The target is [ribosomal protein bS18]-alanine N-acetyltransferase from Asaia.

Target sequence: MTALRIEPARPCHAAVCSAVHEACFPEAERWTRDAFHALLGTPGALGWLSLDGDQPRGLILVRQAGDEAEILTLGVHPACRRQGLARALLDHAVAFLAQRAVEALFLEVSTTNGAALALYACCGFRSCGLRKRYYPDGSDAQVLRHDLTSVIL

Starting nanobody, numbered sequentially along the chain: QVQLVESGGGLVQPGGSLRLSCAASGFTFDDYIVGWYRQAPGKQRELVARFMPLGGTYYADSVKGRFTISGDNAKNTVYLQMNSLKPEDTAVYYCNAPPFGVFAYRREEDYWGQGTQVTVSS

Predicted complex (target, then binder):
């Protein structure tokens, strides 16, 4: 088994990002190649791919605005779950954002997604709000916040 | 400031079709979650269909296979195609556009249209 690498995602990686996202999410929730290309080209967009050799296994995409950032998507290939890849991508993004003087990282997650909620709680995320009936299936979104300022100073 | 305007409602016989439109002015749908809701007399407003800017669509079980949400970015308009209409689809239909993402949500209001009446009756 080759060591997993985490590499920056750029607009030229849109097809790779789309392929990973397609493996992670149902058809109704998939982002298109063109959507990834456009999003990765916007100011403040930051993305990383987890690679096993030349095989993409996971993706995280964040958006930074000043001293805040938000996670837009995080996905790990189903065949590679329970290997810590989601945690590794998240830790990588957190470390990168902390070095850029980002003070808070936000995300939205379904209140019904117990596995993701457990992951984020273990990674220092805490509840800071609720968006009622936010997701397509009508479920609520828990808004989570991770403070990054105490890590550096 | 900003407006959402619904149109395309009307009276239709059971089994008929209508296409609702939601046109935006003052903003573009690119960064918004757009949803169609309906409210029948004496009932609570319920979500019918929704899509997110980068993908993902949702349909209530009561309309799956009959209703289709779509968009036309050039016209800044979102559509709800309603086929095989039933009397229980009778309601005022509203479009709604909350902003996508936590940052925009904290800084912007959700936008609602005034509604368009759909009546399914013989």
């Amino acid at each position: 088994m080759t060591a997993l690498r985490i590499e920056p995602a750029r607009p030229c990686h849109a097809a790779v990002c789309s392929a990973v996202h397609e493996a992670c999410f149902p058809e109704a929730e998939r982002w298109t190649r063109d959507a990834f290309h456009a999003l990765l080209g916007t100011p403040g967009a930051l993305g990383w791919l987890s690679l096993d050799g030349d095989q993409p296994r996971g993706l995280i995409l964040v958006r930074q605005a000043g001293d805040e950032a938000e996670i837009l998507t995080l996905g790990v290939h189903p065949a590679c779950r329970r290997q810590g890849l989601a945690r590794a991508l998240l830790d990588h993004a957190v470390a990168f954002l902390a070095q850029r003087a980002v003070e808070a990282l936000f995300l939205e997650v379904s209140t019904t997604n117990g596995a993701a909620l457990a992951l984020y709680a273990c990674c220092g995320f805490r509840s800071c709000g609720l968006r009622k009936r936010y997701y397509p299936d009508g479920s609520d979104a828990q808004v989570l916040r991770h403070d990054l300022t105490s890590v550096i100073l | 400031q900003v407006q959402l305007v619904e149109s395309g409602g009307g009276l239709v016989q059971p089994g008929g079709s209508l296409r609702l439109s939601c046109a935006a002015s003052g903003f573009t749908f690119d960064d918004y979650i757009v949803g169609w809701y309906r409210q029948a007399p004496g009932k609570q407003r319920e979500l019918v269909a929704r899509f997110m800017p980068l993908g993902g669509t949702y349909y209530a079980d009561s309309v799956k296979g009959r209703f289709t949400i779509s968009g036309d970015n050039a016209k800044n308009t979102v559509y709800l195609q309603m086929n095989s209409l039933k009397p229980e689809d009778t309601a005022v239909y509203y479009c709604n556009a909350p902003p996508f993402g936590v940052f925009a949500y904290r800084r912007e209001e959700d936008y609602w249209g005034q509604g368009t009446q759909v009546t399914v009756s013989s």

All structures and binding outcomes here are computed predictions, and none has been measured.

## Candidate 1: position 56

Gly56→Leu, in the binder's CDR2, is expected to give a much weaker binder than the starting design. The glycine only grazes target Ala28 and Arg30, and with leucine the complex cannot be modelled reliably. There may be too little room beside this target loop for a branched side chain. The starting design remains the baseline.

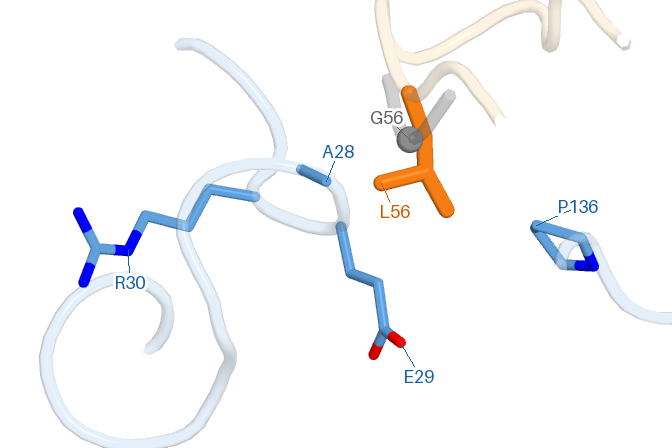
Gly56→Leu, overlaid on the earlier design's pose near target Ala28, Glu29 and Arg30, with the old side chain gray, the new one orange and target residues blue. Only one of the repeated predictions is pictured each time, with dashes for its possible hydrogen bonds; the text goes by what most predictions agree on, which may be fewer bonds.

## Candidate 2: position 100

With Phe100→Met in CDR3, the nanobody is expected to be a weaker binder. The phenylalanine rests against target Leu72, while the methionine variant finds no dependable placement. Both residues are hydrophobic, so the ring's flat, rigid shape may matter. The mutation is dropped.

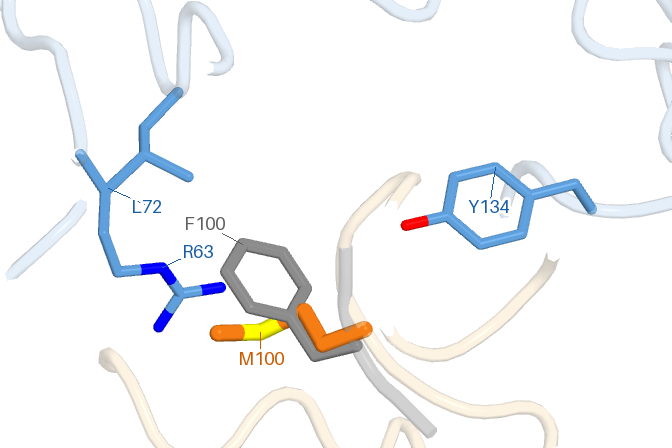
Phe100→Met, with target Arg63, Leu72 and Tyr134.

## Candidate 3: positions 33, 52 and 103

Ile33→Asn in CDR1, Met52→Asn in CDR2 and Phe103→Leu in CDR3 together make what is expected to be a stronger binder. Asn33 hydrogen-bonds to target Tyr134, which the isoleucine merely leaned against. Asn52 hydrogen-bonds to target Glu29, where methionine had no lasting contact. Leu103 stays against target Glu68, Ala69 and Glu70, trades Ala65 for Phe106, and adds a backbone hydrogen bond to Glu70.

Binder Arg50 also gains a salt bridge to target Glu29, and the binder's Phe100 backbone bonds to target Arg63. Better polar pairing plausibly helps, though no single mutation can be credited. All three enter the baseline.

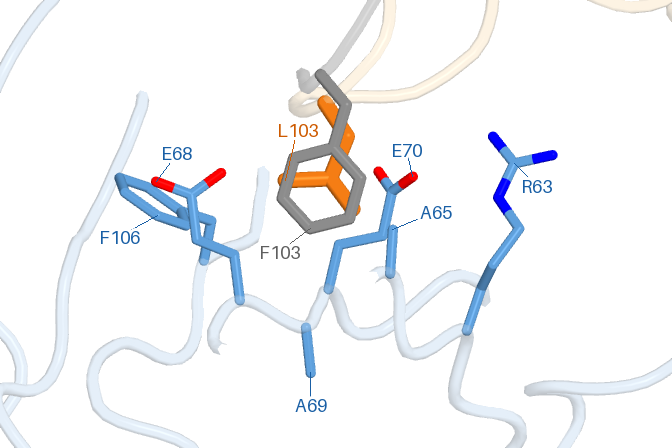
Phe103→Leu, with target Ala65, Glu68, Ala69, Glu70 and Phe106.

## Candidate 4: positions 52, 54 and 100

Asn52→Gln and Leu54→Phe in CDR2, plus Phe100→Pro in CDR3, are expected to make a much weaker binder, and its pose is uncertain. In the baseline, Asn52 bonds to target Glu29, Leu54 lies against target Trp31, Ala35 and Leu39, and Phe100 meets target Trp31 and Arg63. A longer amide, a bulkier ring or a backbone-restricting proline could each disturb this patch. None is kept.

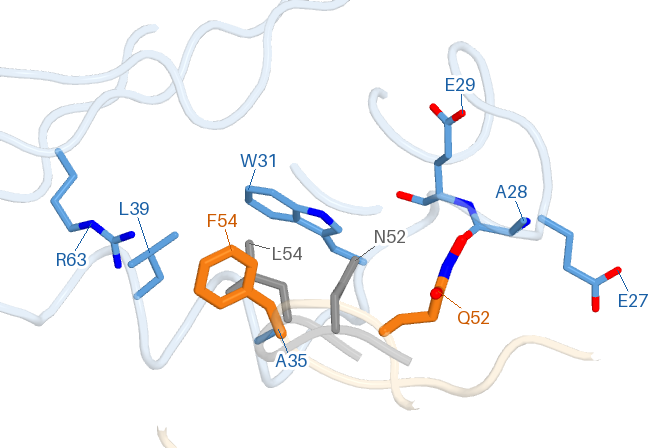
Leu54→Phe and Asn52→Gln, with target Glu29, Trp31, Ala35 and Leu39.

## Candidate 5: position 102

A much weaker binder is expected from Val102→Leu in CDR3, which leaves no trustworthy model of the complex. The valine nestles among target Phe106, Leu107, Glu108 and Val143, with its backbone hydrogen-bonded to target Glu70. Sensitivity to one extra carbon and a shifted branch suggests a close fit against these strands. Valine stays.

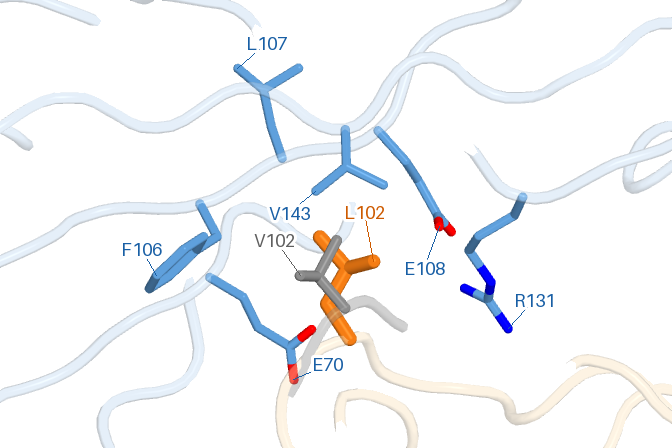
Val102→Leu, with target Glu70, Phe106, Leu107, Glu108 and Val143.

## Candidate 6: positions 54 and 58

The CDR2 pair Leu54→Ile and Tyr58→Asp is expected to be a weaker binder than the baseline. Isoleucine keeps contact with target Trp31 and Ala35 but loses Leu39 and the backbone-to-backbone hydrogen bond with Thr32. Asp58 still meets target Pro136, although a small charged group is probably a poorer partner for proline than an aromatic ring. The binder's Arg50 salt bridge and Phe100 backbone bond also disappear. Both mutations are discarded.

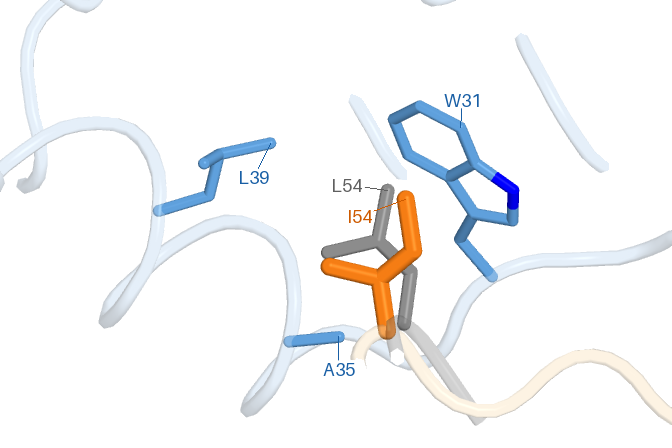
Leu54→Ile, with target Trp31, Ala35 and Leu39.

## Candidate 7: positions 58, 101 and 102

Combining Tyr58→Gly in CDR2 with Gly101→Gln and Val102→Ala in CDR3 gives a candidate expected to be a much weaker binder, with no reliable docking. The mutations remove the ring against target Pro136 and shrink the side chain beside target Phe106 and Val143. They also add bulk where glycine just skirts target Glu70, Glu108, Arg131 and Tyr134. Lost packing and new crowding could both contribute. The baseline stands.

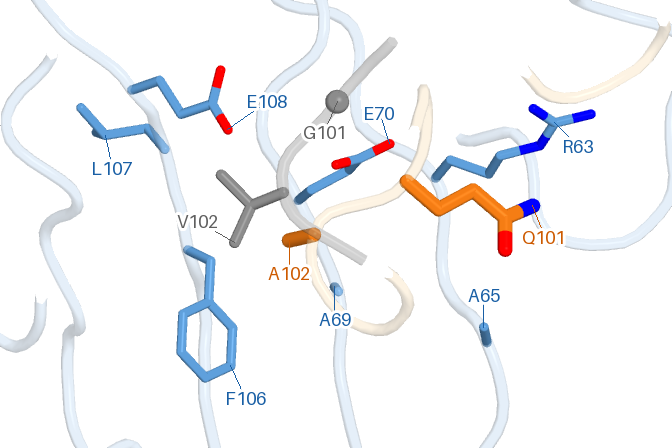
Val102→Ala and Gly101→Gln, with target Glu70, Phe106, Leu107 and Glu108.

## Candidate 8: positions 103 and 105

Leu103→Phe and Tyr105→Arg, both in CDR3, are expected to yield a much weaker binder, whose position on the target is unresolved. Baseline Tyr105 lies along target Arg131 and hydrogen-bonds to the backbone of target Leu130, so arginine here might meet charge repulsion. Phe103 was accommodated in the starting design, but its return may cost leucine's backbone bond to target Glu70. The effects cannot be separated, and neither mutation is retained.

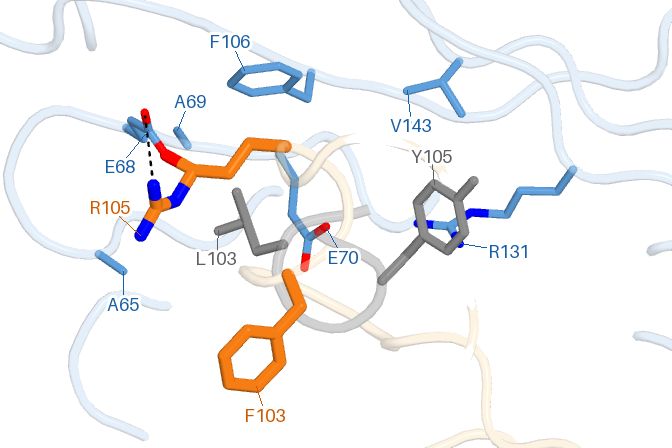
Leu103→Phe and Tyr105→Arg, with target Glu68, Glu70, Phe106 and Arg131.

## Candidate 9: positions 54 and 106

With Leu54→Arg in CDR2 and Arg106→Gly in CDR3, the expectation is a much weaker binder. Arg54 still reaches target Trp31 and Ala35, but loses Leu39 and brings positive charge close to target Arg63. Gly106 gives up a salt bridge to target Glu68 and contact with target Phe106. Relief from the old arginine's proximity to target Arg145 apparently does not compensate. The baseline is unchanged.

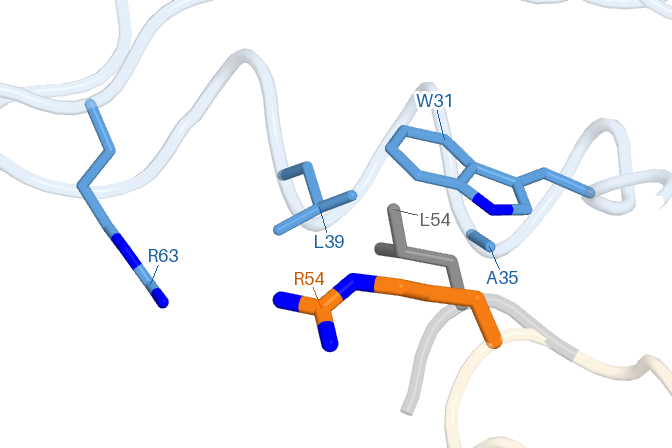
Leu54→Arg, with target Trp31, Ala35, Leu39 and Arg63.

## Candidate 10: position 56

Gly56→Ala in CDR2 is expected to produce a stronger binder. The glycine's backbone hydrogen bond with target Arg30 gives way to alanine resting on target Glu29, and neighbouring binder Thr57 forms a backbone-to-backbone bond with target Ala28. The gain comes despite binder Arg50 losing its salt bridge and binder Leu54 leaving target Leu39. A methyl group seems to suit a space where the leucine of candidate 1 did not. Ala56 joins the baseline.

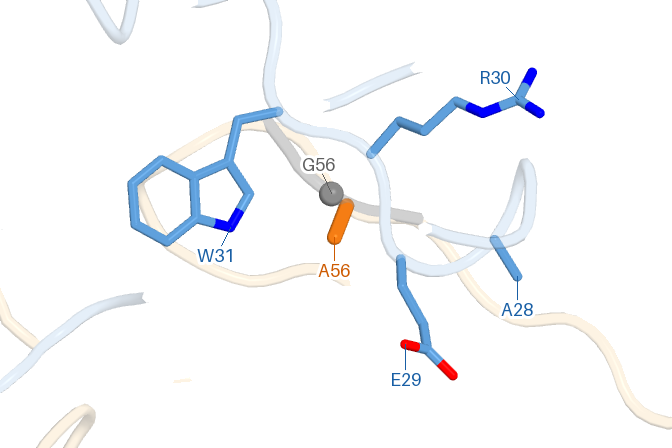
Gly56→Ala, with target Ala28, Glu29, Arg30 and Trp31.

## Candidate 11: position 105

The CDR3 mutation Tyr105→Glu is expected to make a weaker binder. Like the tyrosine, glutamate lies against target Arg131, but it forms no salt bridge despite the opposite charge. Binder Gly101 gains a backbone bond to that arginine, while binder Leu103 loses contact with target Phe106. A broad aromatic face may suit this arginine better than a carboxylate does. Tyrosine is kept.

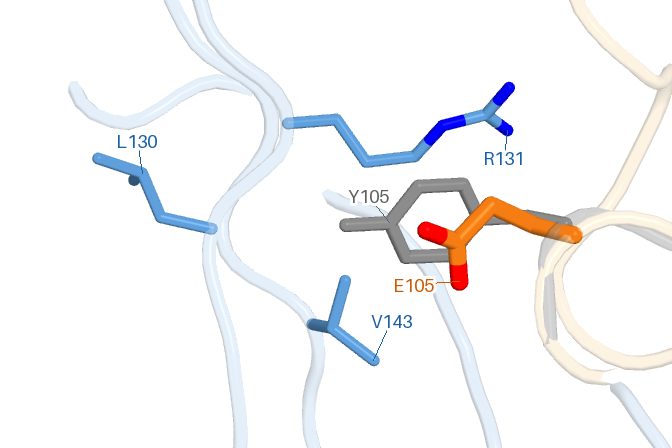
Tyr105→Glu, with target Leu130, Arg131 and Val143.

## Candidate 12: positions 56 and 58

A weaker binder is expected when CDR2 carries Ala56→Ile and Tyr58→Phe. Isoleucine contacts target Trp31 in place of Glu29, while phenylalanine preserves the contact with target Pro136. Backbone bonds from binder Ala56's neighbours Leu54 and Thr57, to target Thr32 and Ala28, are lost, as is the one from binder Phe100 to target Arg63. Binder Arg107 gains a salt bridge to target Glu68. Extra bulk at 56 may displace the loop, though the missing tyrosine hydroxyl could also matter. Neither mutation is carried forward.

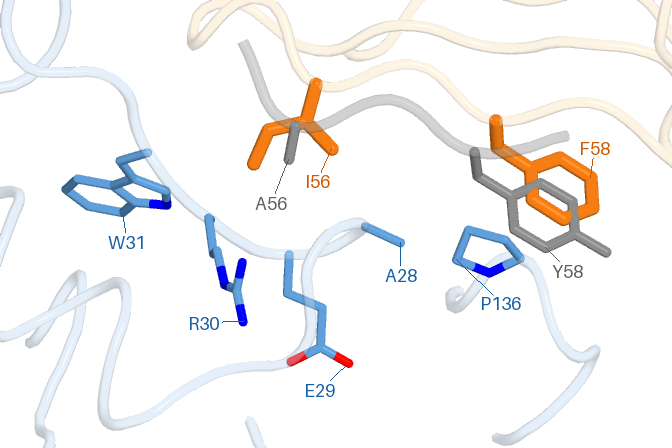
Ala56→Ile and Tyr58→Phe, with target Glu29, Trp31 and Pro136.

## Candidate 13: positions 54 and 108

The candidate with Leu54→Ala in CDR2 and Glu108→Gly in CDR3 is expected to be a stronger binder. Alanine lets go of target Ala35 but keeps Trp31 and the backbone bond with Thr32, and binder Phe100 regains contact with target Trp31. Binder position 108 has no lasting target contact in either form. The smaller residue at 54 may let the loops settle, or glycine may change CDR3's shape, but the contacts do not decide this. Both mutations become part of the baseline.

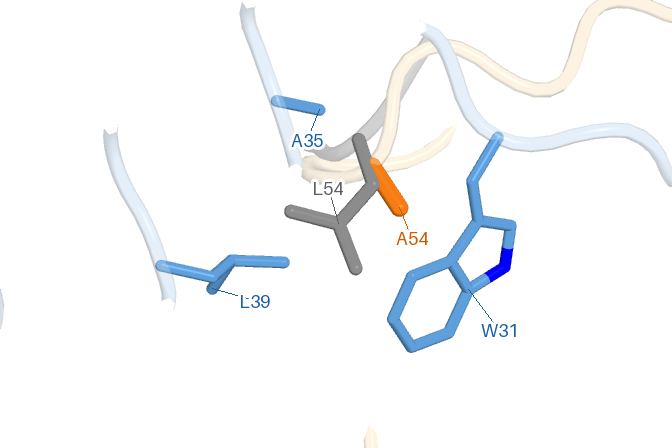
Leu54→Ala, with target Trp31, Ala35 and Leu39.

## Candidate 14: positions 56, 102 and 105

Ala56→Trp in CDR2, with Val102→Tyr and Tyr105→Gln in CDR3, is expected to give a much weaker binder. Tryptophan spreads over target Glu29, Trp31, Tyr135 and Pro136. Tyr102 exchanges target Leu107 for Arg131, and Gln105 hydrogen-bonds to that arginine. However, the binder loses Asn33's bond to target Tyr134, framework Leu47's contact with target Pro136, and Phe100's bond to target Arg63. The large rings may make their new contacts at the expense of the wider fit. The candidate is set aside.

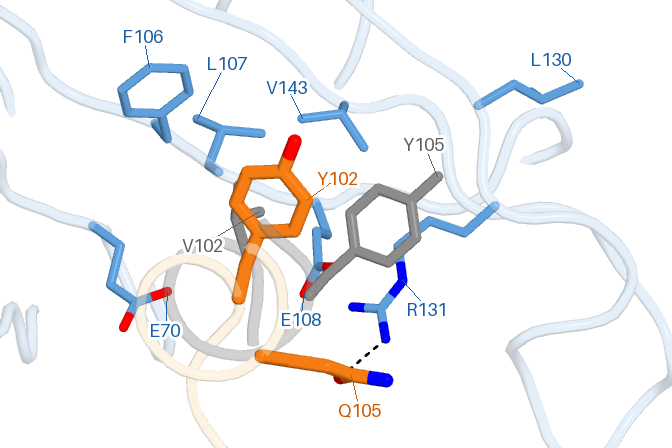
Val102→Tyr and Tyr105→Gln, with target Phe106, Glu108, Arg131 and Val143.

## Candidate 15: position 100

On its own, Phe100→Gln in CDR3 is expected to make a much weaker binder. The backbone bond to target Arg63 survives, but contact with target Trp31 does not. Binder Asp31 also loses its salt bridge to target Arg63, and binder Ala56 parts from target Glu29. Together with the methionine of candidate 2, this suggests that the site favors an aromatic ring over a flexible chain. Phenylalanine remains.

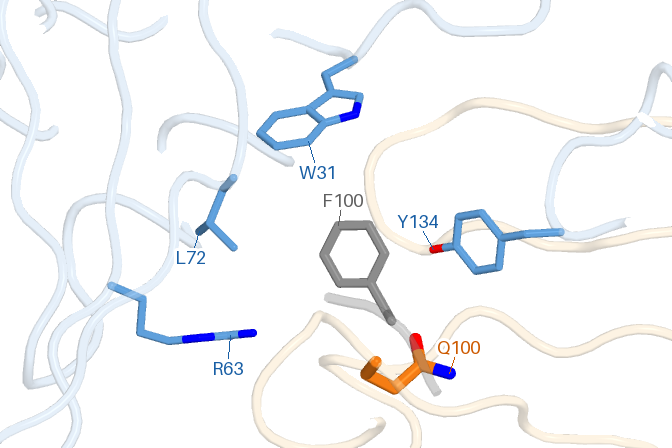
Phe100→Gln, with target Trp31, Arg63, Leu72 and Tyr134.

## Candidate 16: positions 56, 106 and 108

Ala56→Gly in CDR2, alongside Arg106→Leu and Gly108→Glu in CDR3, is expected to leave a much weaker binder. Glycine loses the contact with target Glu29, undoing the change made in candidate 10. Leu106 still touches target Phe106 but cannot form a salt bridge to target Glu68, which binder Arg107 takes over. The restored binder Glu108 has no stable partner, and binder Phe100 loses its bond to target Arg63. Several losses may be adding up, and the baseline holds.

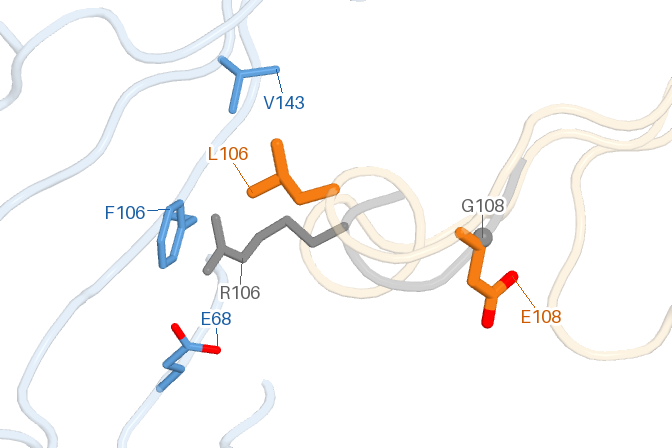
Arg106→Leu and Gly108→Glu, with target Glu68, Phe106 and Val143.

## Candidate 17: positions 52, 55 and 58

With Asn52→Leu, Gly55→Ala and Tyr58→Val in CDR2, a much weaker binder is expected. Positions 52 and 55 only brush the target stretch from Ala28 to Ala35, before and after, and valine still meets target Pro136. Binder Ala56 loses target Glu29, while binder Phe100 gains target Leu39 and Leu72. These modest shifts do not explain so large a drop, although replacing glycine could strain the CDR2 turn. None of the three is adopted.

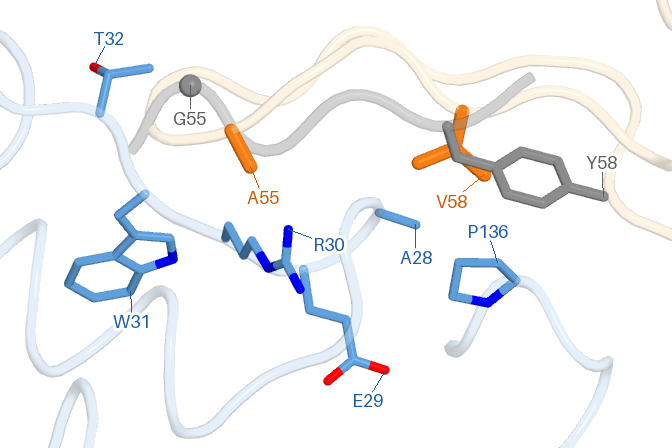
Gly55→Ala and Tyr58→Val, with target Ala28, Glu29, Arg30, Trp31 and Pro136.

## Final design

Candidate 13 is the best overall. It carries Ile33→Asn, Met52→Asn, Leu54→Ala, Gly56→Ala, Phe103→Leu and Glu108→Gly. It is expected to be a much stronger binder than the starting design, and its interface is predicted with confidence.

Final sequence: QVQLVESGGGLVQPGGSLRLSCAASGFTFDDYNVGWYRQAPGKQRELVARFNPAGATYYADSVKGRFTISGDNAKNTVYLQMNSLKPEDTAVYYCNAPPFGVLAYRRGEDYWGQGTQVTVSS

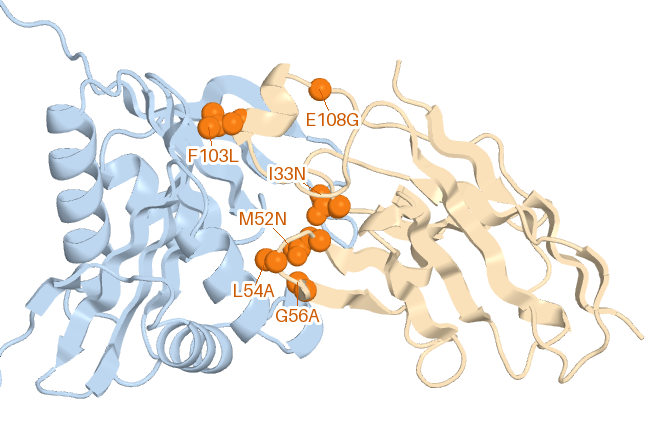
The whole final complex, with the target pale blue, the binder pale orange and side chains that differ from the start as orange spheres.

## What the predictions favor

The predictions favor a CDR3 fitted closely to the target's strands. Binder position 100 prefers phenylalanine beside target Trp31, position 102 a compact valine against target Phe106 and Val143, and position 105 tyrosine along target Arg131. Single mutations support each of these choices. Binder Leu103, bonded through its backbone to target Glu70, and binder Arg106, paired with target Glu68, also contribute contacts, but were changed only in combinations.

In CDR2, small side chains are favored against the target's Ala28 to Thr32 segment: alanine at 56 and, less certainly, at 54. Target Tyr134 takes hydrogen bonds from binder Asn33 and Arg50, target Pro136 is covered by binder Tyr58 and Leu47, and target Arg63 pairs with binder Asp31.

The predictions argue against bulk at binder positions 56 and 102, and against giving up the rings at 100 and 105. More tentatively, they disfavor new positive charge near target Arg63 or Arg131. Added local contacts are no guarantee of a better design, especially when hydrogen bonds elsewhere in the interface are lost.